# Reshaping a minibinder against the ribosomal silencing factor RsfS

The target is RsfS from an Anaerolineae bacterium: MTTPVQEQKTVAAGAAGAASLTSTELAHKIIDLVEDKQASNITLLDLRQISVLADYFVICTSESDRQTAAIVDSVAMDLKRGGTRPLNPAEGGKGAGWTLLDFADVVLHVFDPTTRQFYNLEELWKDAPVVVKIQ

The starting design is a 79-residue minibinder: MTLEEIRERLEELKAKMPDPAAADMALQWYRRVARAMRRRRGREEEVEAVRREGLRVLKYLLRLVEEALAAQEAAEAAQ

Predicted starting complex, target first:
Amino acid sequence: MTTPVQEQKTVAAGAAGAASLTSTELAHKIIDLVEDKQASNITLLDLRQISVLADYFVICTSESDRQTAAIVDSVAMDLKRGGTRPLNPAEGGKGAGWTLLDFADVVLHVFDPTTRQFYNLEELWKDAPVVVKIQ
Amino acid sequence: MTLEEIRERLEELKAKMPDPAAADMALQWYRRVARAMRRRRGREEEVEAVRREGLRVLKYLLRLVEEALAAQEAAEAAQ
Repeated sequence: MTTPVQEQKTVAAGAAGAASLTSTELAHKIIDLVEDKQASNITLLDLRQISVLADYFVICTSESDRQTAAIVDSVAMDLKRGGTRPLNPAEGGKGAGWTLLDFADVVLHVFDPTTRQFYNLEELWKDAPVVVKIQ
Repeated sequence: MTLEEIRERLEELKAKMPDPAAADMALQWYRRVARAMRRRRGREEEVEAVRREGLRVLKYLLRLVEEALAAQEAAEAAQ
């Protein structure tokens, strides 16, 4: 059922390292990367019809600062190899219980369990379709 | 409330909090909203759309920060 985005010329740029991943492709790639690092409660919210701030949120849970670093480093490194960089270095960090990696149209949120419940971002954007829900 | 008024209030709350993590998160969102508006400078309808959604998100986060401070103050008073 899936039609390759490249055949629709959504990645028509010819420059190496300037690959034009759609936000949907980017979001799913991030899902795979965080799952590979054993993140739990992975949720992909499709914000395209309800938000002007982003196309997708990837929200996941990490059980330790070491795991959070592994998740963030894996996502940043793999996407950099493909020519995609975040707008800023990872924000938040050790001790805050929340780390954000902002790719403009797609935003990765890595929370510890308690902090995820406190912010309850899924409720704030509860009208968004949930495209992926793992664990 | 304007976005700048929310930012100022968050800075005030952050200064009062023994654990400022909630305020830091909200201020990070303020910076994201501000950046999104700057990127759309000159496109007034787009800037206003970002401002409107940004206000909704930041008012939500401001309420959470106020709740966190109240809980921290109550915990200190009970010791």

The binder's second and third helices face a site that includes the target's strand residues Trp98, Leu100, Asp102 and His109, a loop from Ile50 to Ala54, and a largely hydrophobic patch around Phe118, Tyr119, Leu124 and Trp125. Every structure and binding outcome here is a prediction, with no experimental measurement behind it. Each trial modifies the best design so far and is compared with it.

## 1. L61M

Leu61, on the binder's third helix, rests against the target's Tyr119. Is L61M expected to raise or lower affinity?

It is expected to lower it, and is dropped. Methionine leaves Tyr119 and only grazes the target's Trp98. Branched leucine probably fills this space better than a flexible chain.

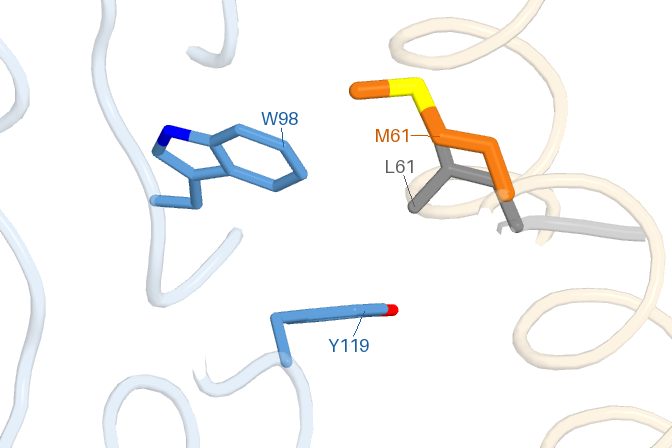
L61M beside target Trp98 and Tyr119, with the old side chain gray, the new one orange and the target's residues blue. Only one of the repeated predictions is pictured each time, with dashes for its possible hydrogen bonds; the text counts only contacts that most of the models share.

## 2. M25W

Met25, on the binder's second helix, touches the target's Trp98. What does M25W do to binding?

Predicted binding is essentially unchanged, so methionine stays. Tryptophan also reaches the target's Leu100, His109, Phe111, Tyr119 and Leu121, but binder residues Gln28 and Leu61 lose packing. The large ring may cost its neighbors as much as it gains.

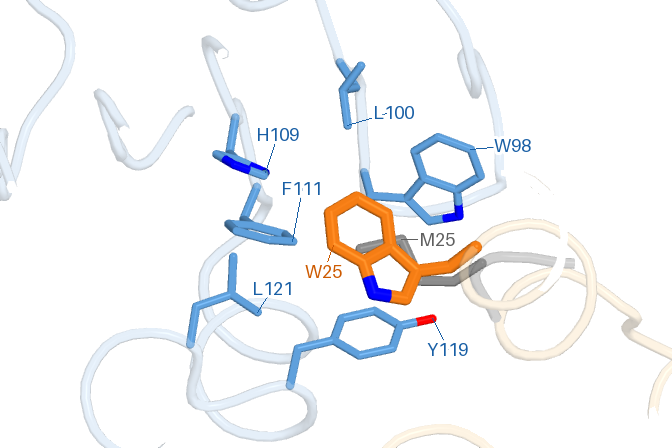
M25W with target Trp98, Leu100, His109, Phe111, Tyr119 and Leu121.

## 3. Q28W

Gln28, on the second helix, lies against the target's Glu91 and hydrogen-bonds to it. How should Q28W rank against the best design so far?

Above it in predicted binding, so Q28W is carried forward. Tryptophan gives up the hydrogen bond but covers the target's Leu100 and Asp102 as well as Glu91. Burying this strand surface is probably worth more than the polar contact.

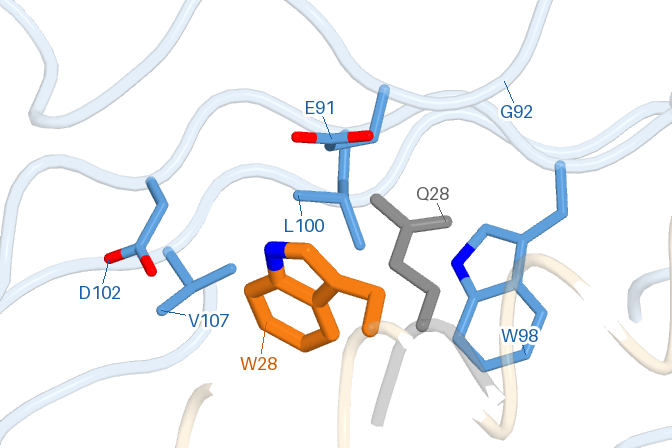
Q28W with target Glu91, Trp98, Leu100, Asp102 and Val107.

## 4. Y60E

The binder's Tyr60, on the third helix, leans on the target's Leu124 and hydrogen-bonds to the Tyr119 backbone. Should Y60E strengthen or weaken binding?

It is predicted to weaken it, and tyrosine stays. Glutamate still meets Leu124, but the hydrogen bond goes, as does the binder's Val57 contact with Leu124. A carboxylate likely suits this hydrophobic patch less well than a ring.

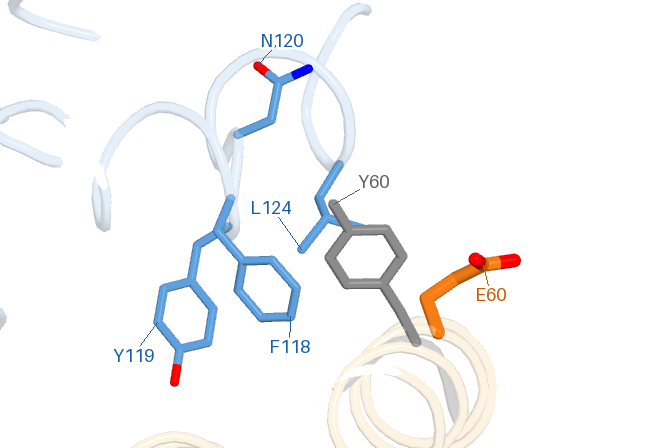
Y60E with target Phe118, Tyr119, Asn120 and Leu124.

## 5. L64W

Further along that helix, Leu64 sits against the target's Phe118 and Tyr119. What effect does L64W have?

It impairs modelled binding and is set aside. Tryptophan touches the same residues, so the contacts do not explain the loss. Its rigid bulk may be awkward here.

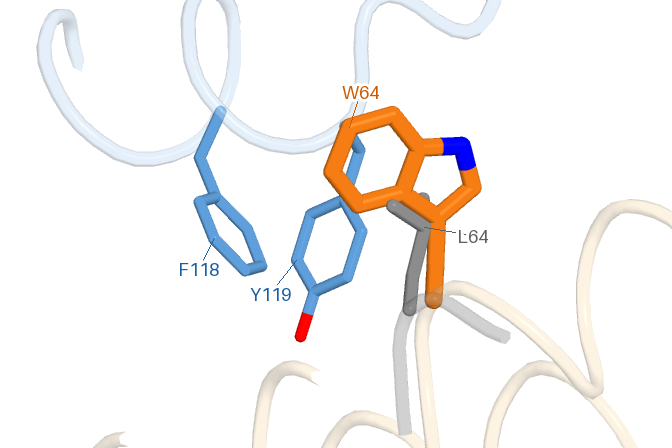
L64W with target Phe118 and Tyr119.

## 6. W29Y

The binder's Trp29, on the second helix, contacts the target's Phe57 and Trp125. Where should the W29Y variant rank?

About level in predicted binding, so it is not adopted. Tyrosine trades those partners for the target's Leu53, while the binder's Trp28 gains the target's Val107 and His109. A smaller ring seems tolerable.

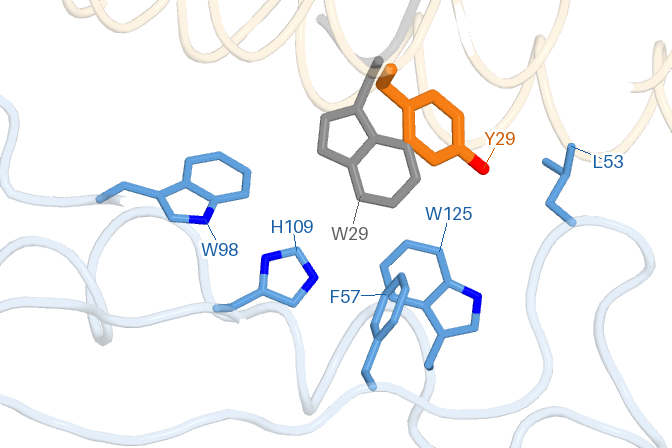
W29Y with target Leu53, Phe57, Trp98, His109 and Trp125.

## 7. E53M

The binder's Glu53, on the third helix, nestles against the target's Ser51, Val52 and Leu53, hydrogen-bonding to Ser51, Trp125 and the Val52 backbone. Is E53M expected to help or hurt affinity?

It is expected to hurt it greatly, and is discarded. Methionine keeps only a contact with Trp125. Though similar in length, it lacks the oxygens that appear to fasten the binder to this loop.

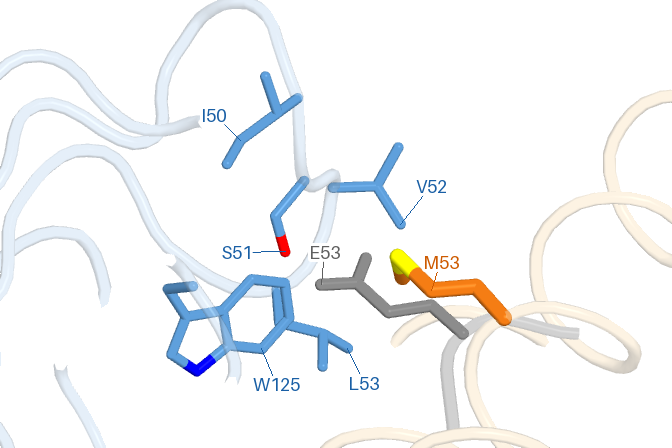
E53M with target Ile50, Ser51, Val52, Leu53 and Trp125.

## 8. E53H

Histidine is a polar alternative for the same Glu53, with its bonds to the target's Ser51, Val52 and Trp125. What does E53H do to binding?

It sharply impairs predicted binding, so glutamate stays. Histidine bonds to Ser51 and touches the target's Leu53, but loses Val52 and Trp125. Polarity alone seems insufficient: a carboxylate can accept several hydrogen bonds in a geometry that the ring cannot copy.

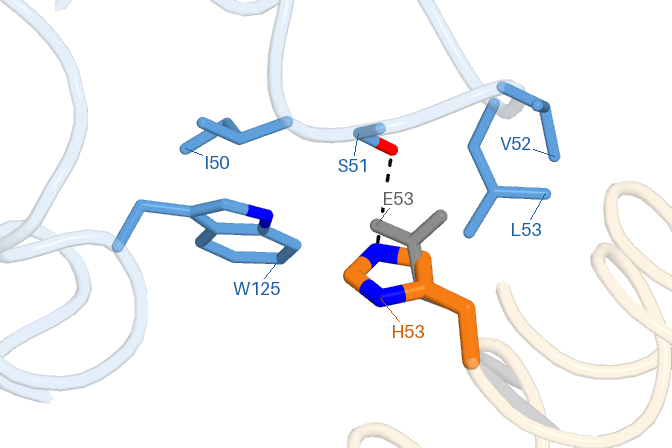
E53H with target Ile50, Ser51, Val52, Leu53 and Trp125.

## 9. W29F and R32K

The binder's Trp29 touches the target's Phe57 and Trp125. A turn away, Arg32 forms a salt bridge with the target's Asp102 and bonds to the backbones of Leu53 and Ala104. How should W29F with R32K rank?

Above the best design so far in predicted binding, and both are kept. Phenylalanine holds the old partners and adds the target's Trp98. Lysine preserves the polar contacts and also lies snugly against Leu53 and Asp102. Smaller side chains may fit more closely, though neither substitution can be credited alone.

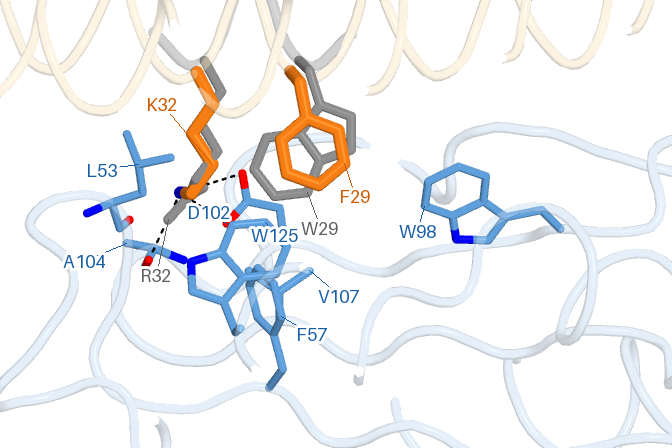
W29F and R32K with target Leu53, Phe57, Trp98, Asp102, Ala104, Val107 and Trp125.

## 10. K32H

The binder's Lys32 now links the target's Asp102 with the Leu53 and Ala104 backbones. Is K32H expected to enhance or reduce affinity?

It is expected to reduce it, and lysine remains. Histidine hydrogen-bonds to Asp102 and Leu53 but loses Ala104, and the salt bridge passes to the binder's Arg35. Shorter and mostly neutral, histidine probably lacks the reach and charge this spot favors.

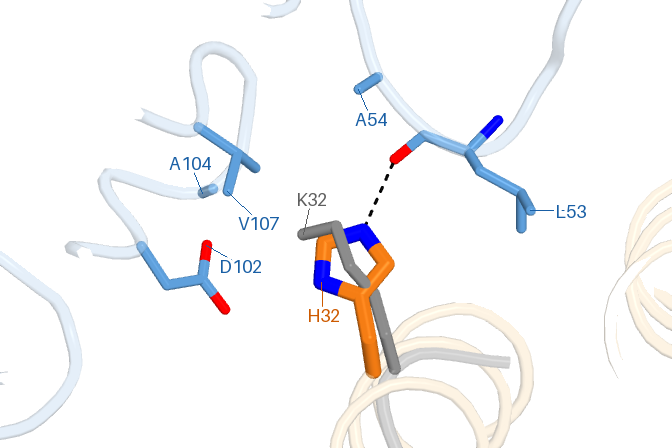
K32H with target Leu53, Ala54, Asp102, Ala104 and Val107.

## 11. M25F and W28K

In the current binder, Met25 touches the target's Trp98, Leu100 and Tyr119, while Trp28 spans Glu91, Leu100, Asp102, Val107 and His109. What do M25F and W28K do together?

They greatly weaken modelled binding, and neither is kept. Phenylalanine meets the target's Trp98, Phe111 and Tyr119, and lysine only Glu91 and Trp98. Both let go of Leu100. Uncovering the strands is a plausible cause, but the two effects cannot be separated.

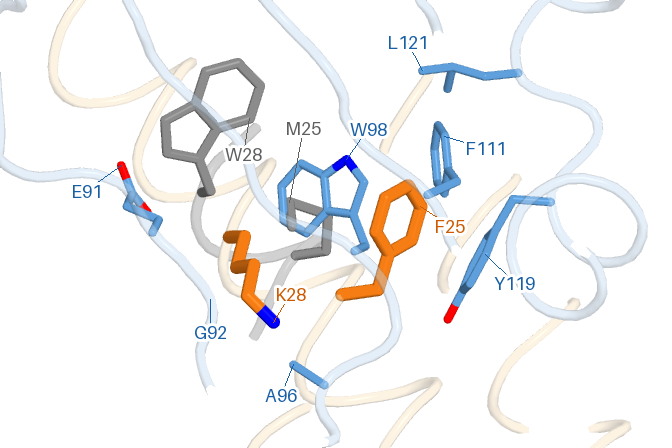
M25F and W28K with target Glu91, Gly92, Ala96, Trp98, Phe111, Tyr119 and Leu121.

## 12. M25Y

The binder's Met25 still lies against the target's Trp98, Leu100 and Tyr119. Where should M25Y rank against the best design so far?

Higher in predicted binding, and it is carried forward. Tyrosine keeps those partners and adds both packing and a hydrogen bond with the target's His109. The binder's Ala21 backbone also bonds to Trp98, though some contacts elsewhere lapse, including Glu53's bond to the target's Trp125. Tryptophan reached His109 without bonding to it, so the hydroxyl may make the difference.

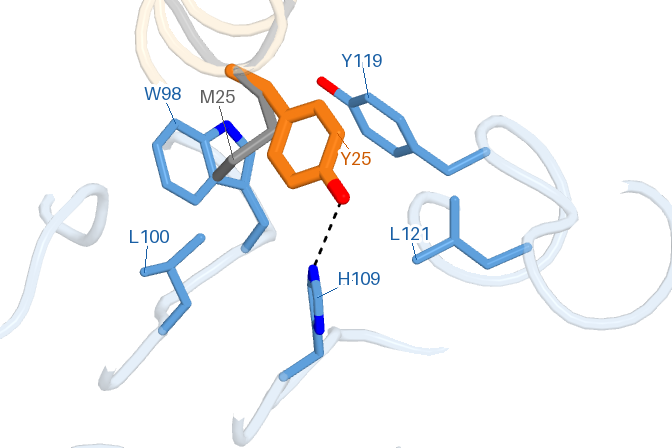
M25Y with target Trp98, Leu100, His109, Tyr119 and Leu121.

## 13. R31N

Arg31, on the binder's second helix, forms a salt bridge with the target's Glu91. Should R31N raise or lower affinity?

Neither is expected, and arginine stays. Asparagine makes no lasting contact with the target, which suggests that the bridge adds little, perhaps because water competes for both charges.

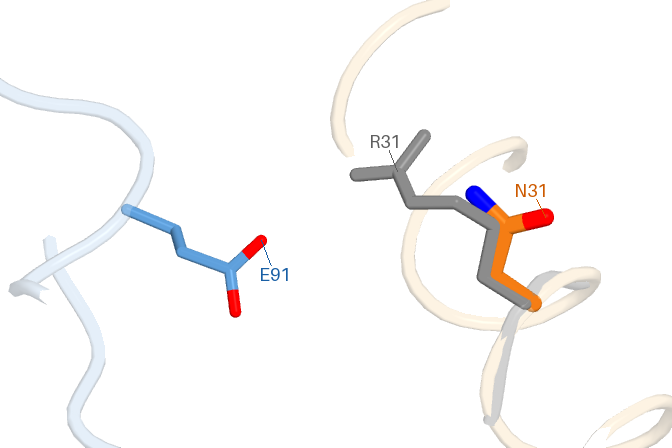
R31N with target Glu91.

## 14. Y25Q and R35K

The binder's Tyr25 contacts the target's Trp98, Leu100, His109 and Tyr119, and Arg35, further along the helix, rests on the target's Leu87. What happens to binding with Y25Q and R35K?

It falls steeply in the prediction, and both are dropped. Glutamine retains only Trp98, bonding to its backbone, while lysine just brushes Leu87. The binder's Ala21 also loses its bond to Trp98. Removing the ring seems the likelier cause, although neither substitution is tested alone.

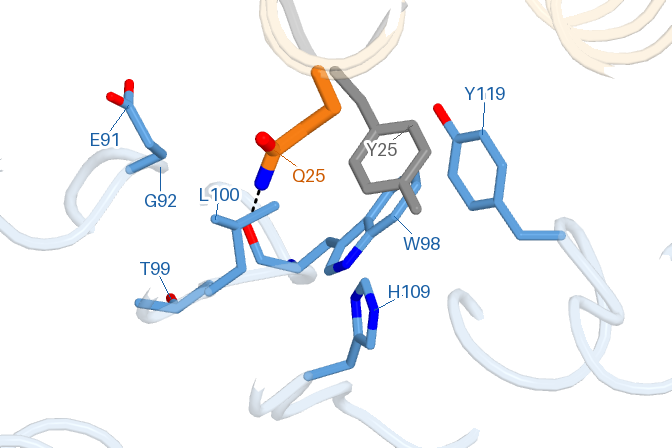
Y25Q with target Glu91, Trp98, Leu100, His109 and Tyr119.

## 15. K32N and L64V

The binder's Lys32 pairs with the target's Asp102 and the Ala104 backbone, while Leu64 meets Phe118 and Tyr119. How should K32N with L64V rank?

Below the best design so far in predicted binding, so neither is retained. Valine keeps leucine's partners, but asparagine hardly reaches Asp102 and loses Ala104. That echoes K32H and points toward the missing charge and length, though valine may contribute.

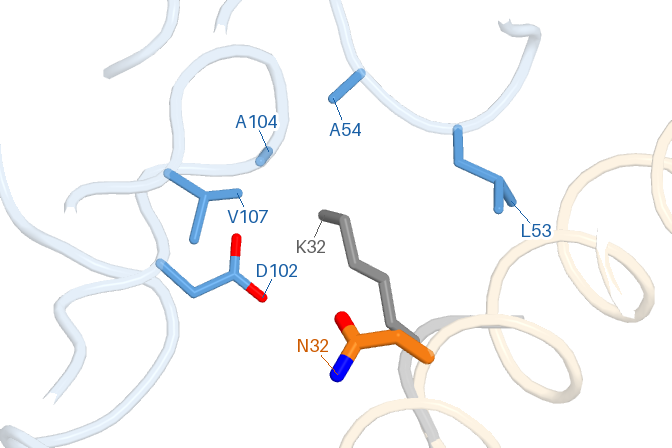
K32N with target Leu53, Ala54, Asp102, Ala104 and Val107.

## 16. Y60H and L64K

The binder's Tyr60 touches the target's Leu124 and bonds to the Tyr119 backbone, and Leu64 lies against Phe118 and Tyr119. Are Y60H and L64K expected to enhance or reduce affinity?

They are expected to do neither, and are not adopted. Histidine keeps Leu124 but loses the bond. Lysine leaves Tyr119, lying along Phe118 and bonding to its backbone. One hydrogen bond may offset the other, or histidine's ring may suffice where glutamate did not.

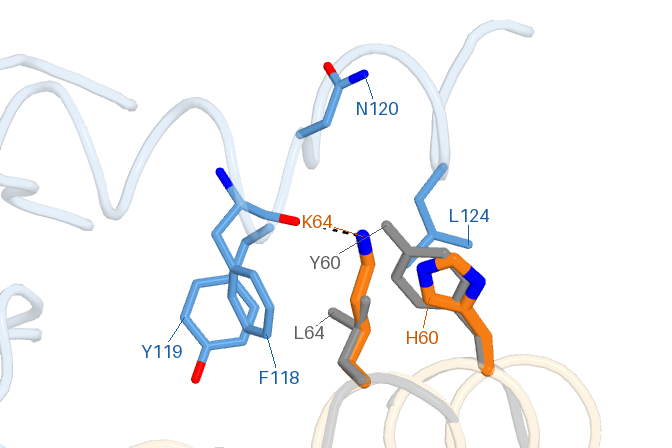
Y60H and L64K with target Phe118, Tyr119, Asn120 and Leu124.

## 17. R40K

Arg40, on the binder's second helix, hydrogen-bonds to the backbone of the target's Val52. What does R40K do to binding?

It leaves predicted binding about the same, so arginine remains. Lysine only skims Val52, while the binder's Ala49 moves into contact with it. The bond appears dispensable, or easily compensated.

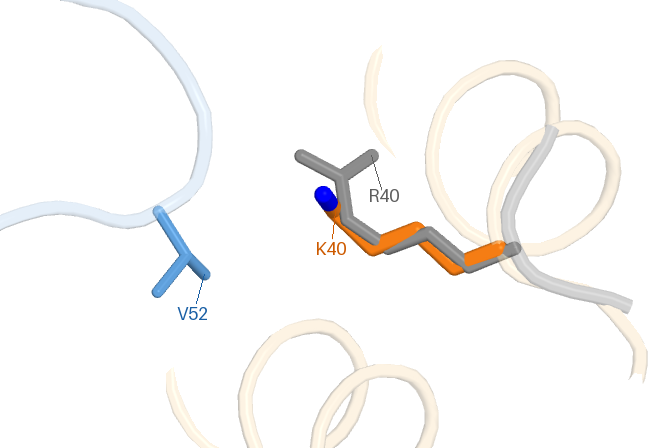
R40K with target Val52.

## What the target wants

The best design overall comes from trial 12 and carries M25Y, Q28W, W29F and R32K. It is predicted to bind far better than the start, with a confidently modelled interface.

Its sequence is: MTLEEIRERLEELKAKMPDPAAADYALWFYRKVARAMRRRRGREEEVEAVRREGLRVLKYLLRLVEEALAAQEAAEAAQ

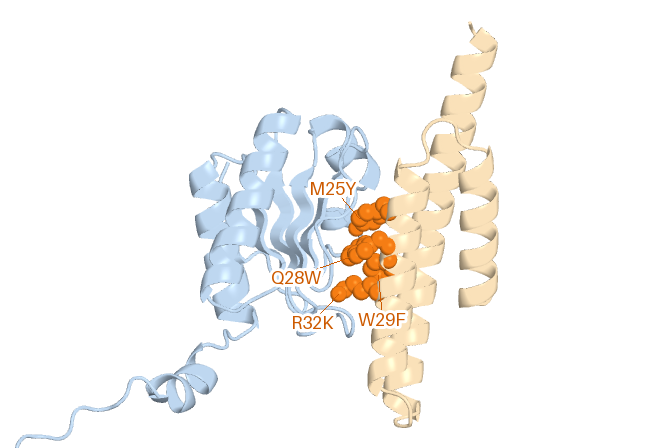
The final complex, with the target pale blue, the binder pale orange and side chains that differ from the start as orange spheres.

The predictions favor an aromatic cluster on the binder's second helix. Tyr25 lies against the target's Trp98 and bonds to His109, Trp28 covers Leu100 and Val107, and Phe29 meets Leu53 and Trp125. They also favor two polar anchors on the binder: a long, positive side chain at position 32 for the target's Asp102, and glutamate at position 53 for Ser51 and the Val52 backbone.

On the binder's third helix, Tyr60, Leu61 and Leu64 suit the patch around the target's Tyr119, although histidine at 60 with lysine at 64 does about as well. The binder's Arg31 and Arg40 look replaceable.

The models argue most strongly against replacing the binder's Glu53 and, from paired substitutions, against losing the rings at 25 and 28. They also disfavor short side chains at 32, glutamate at 60, methionine at 61 and tryptophan at 64.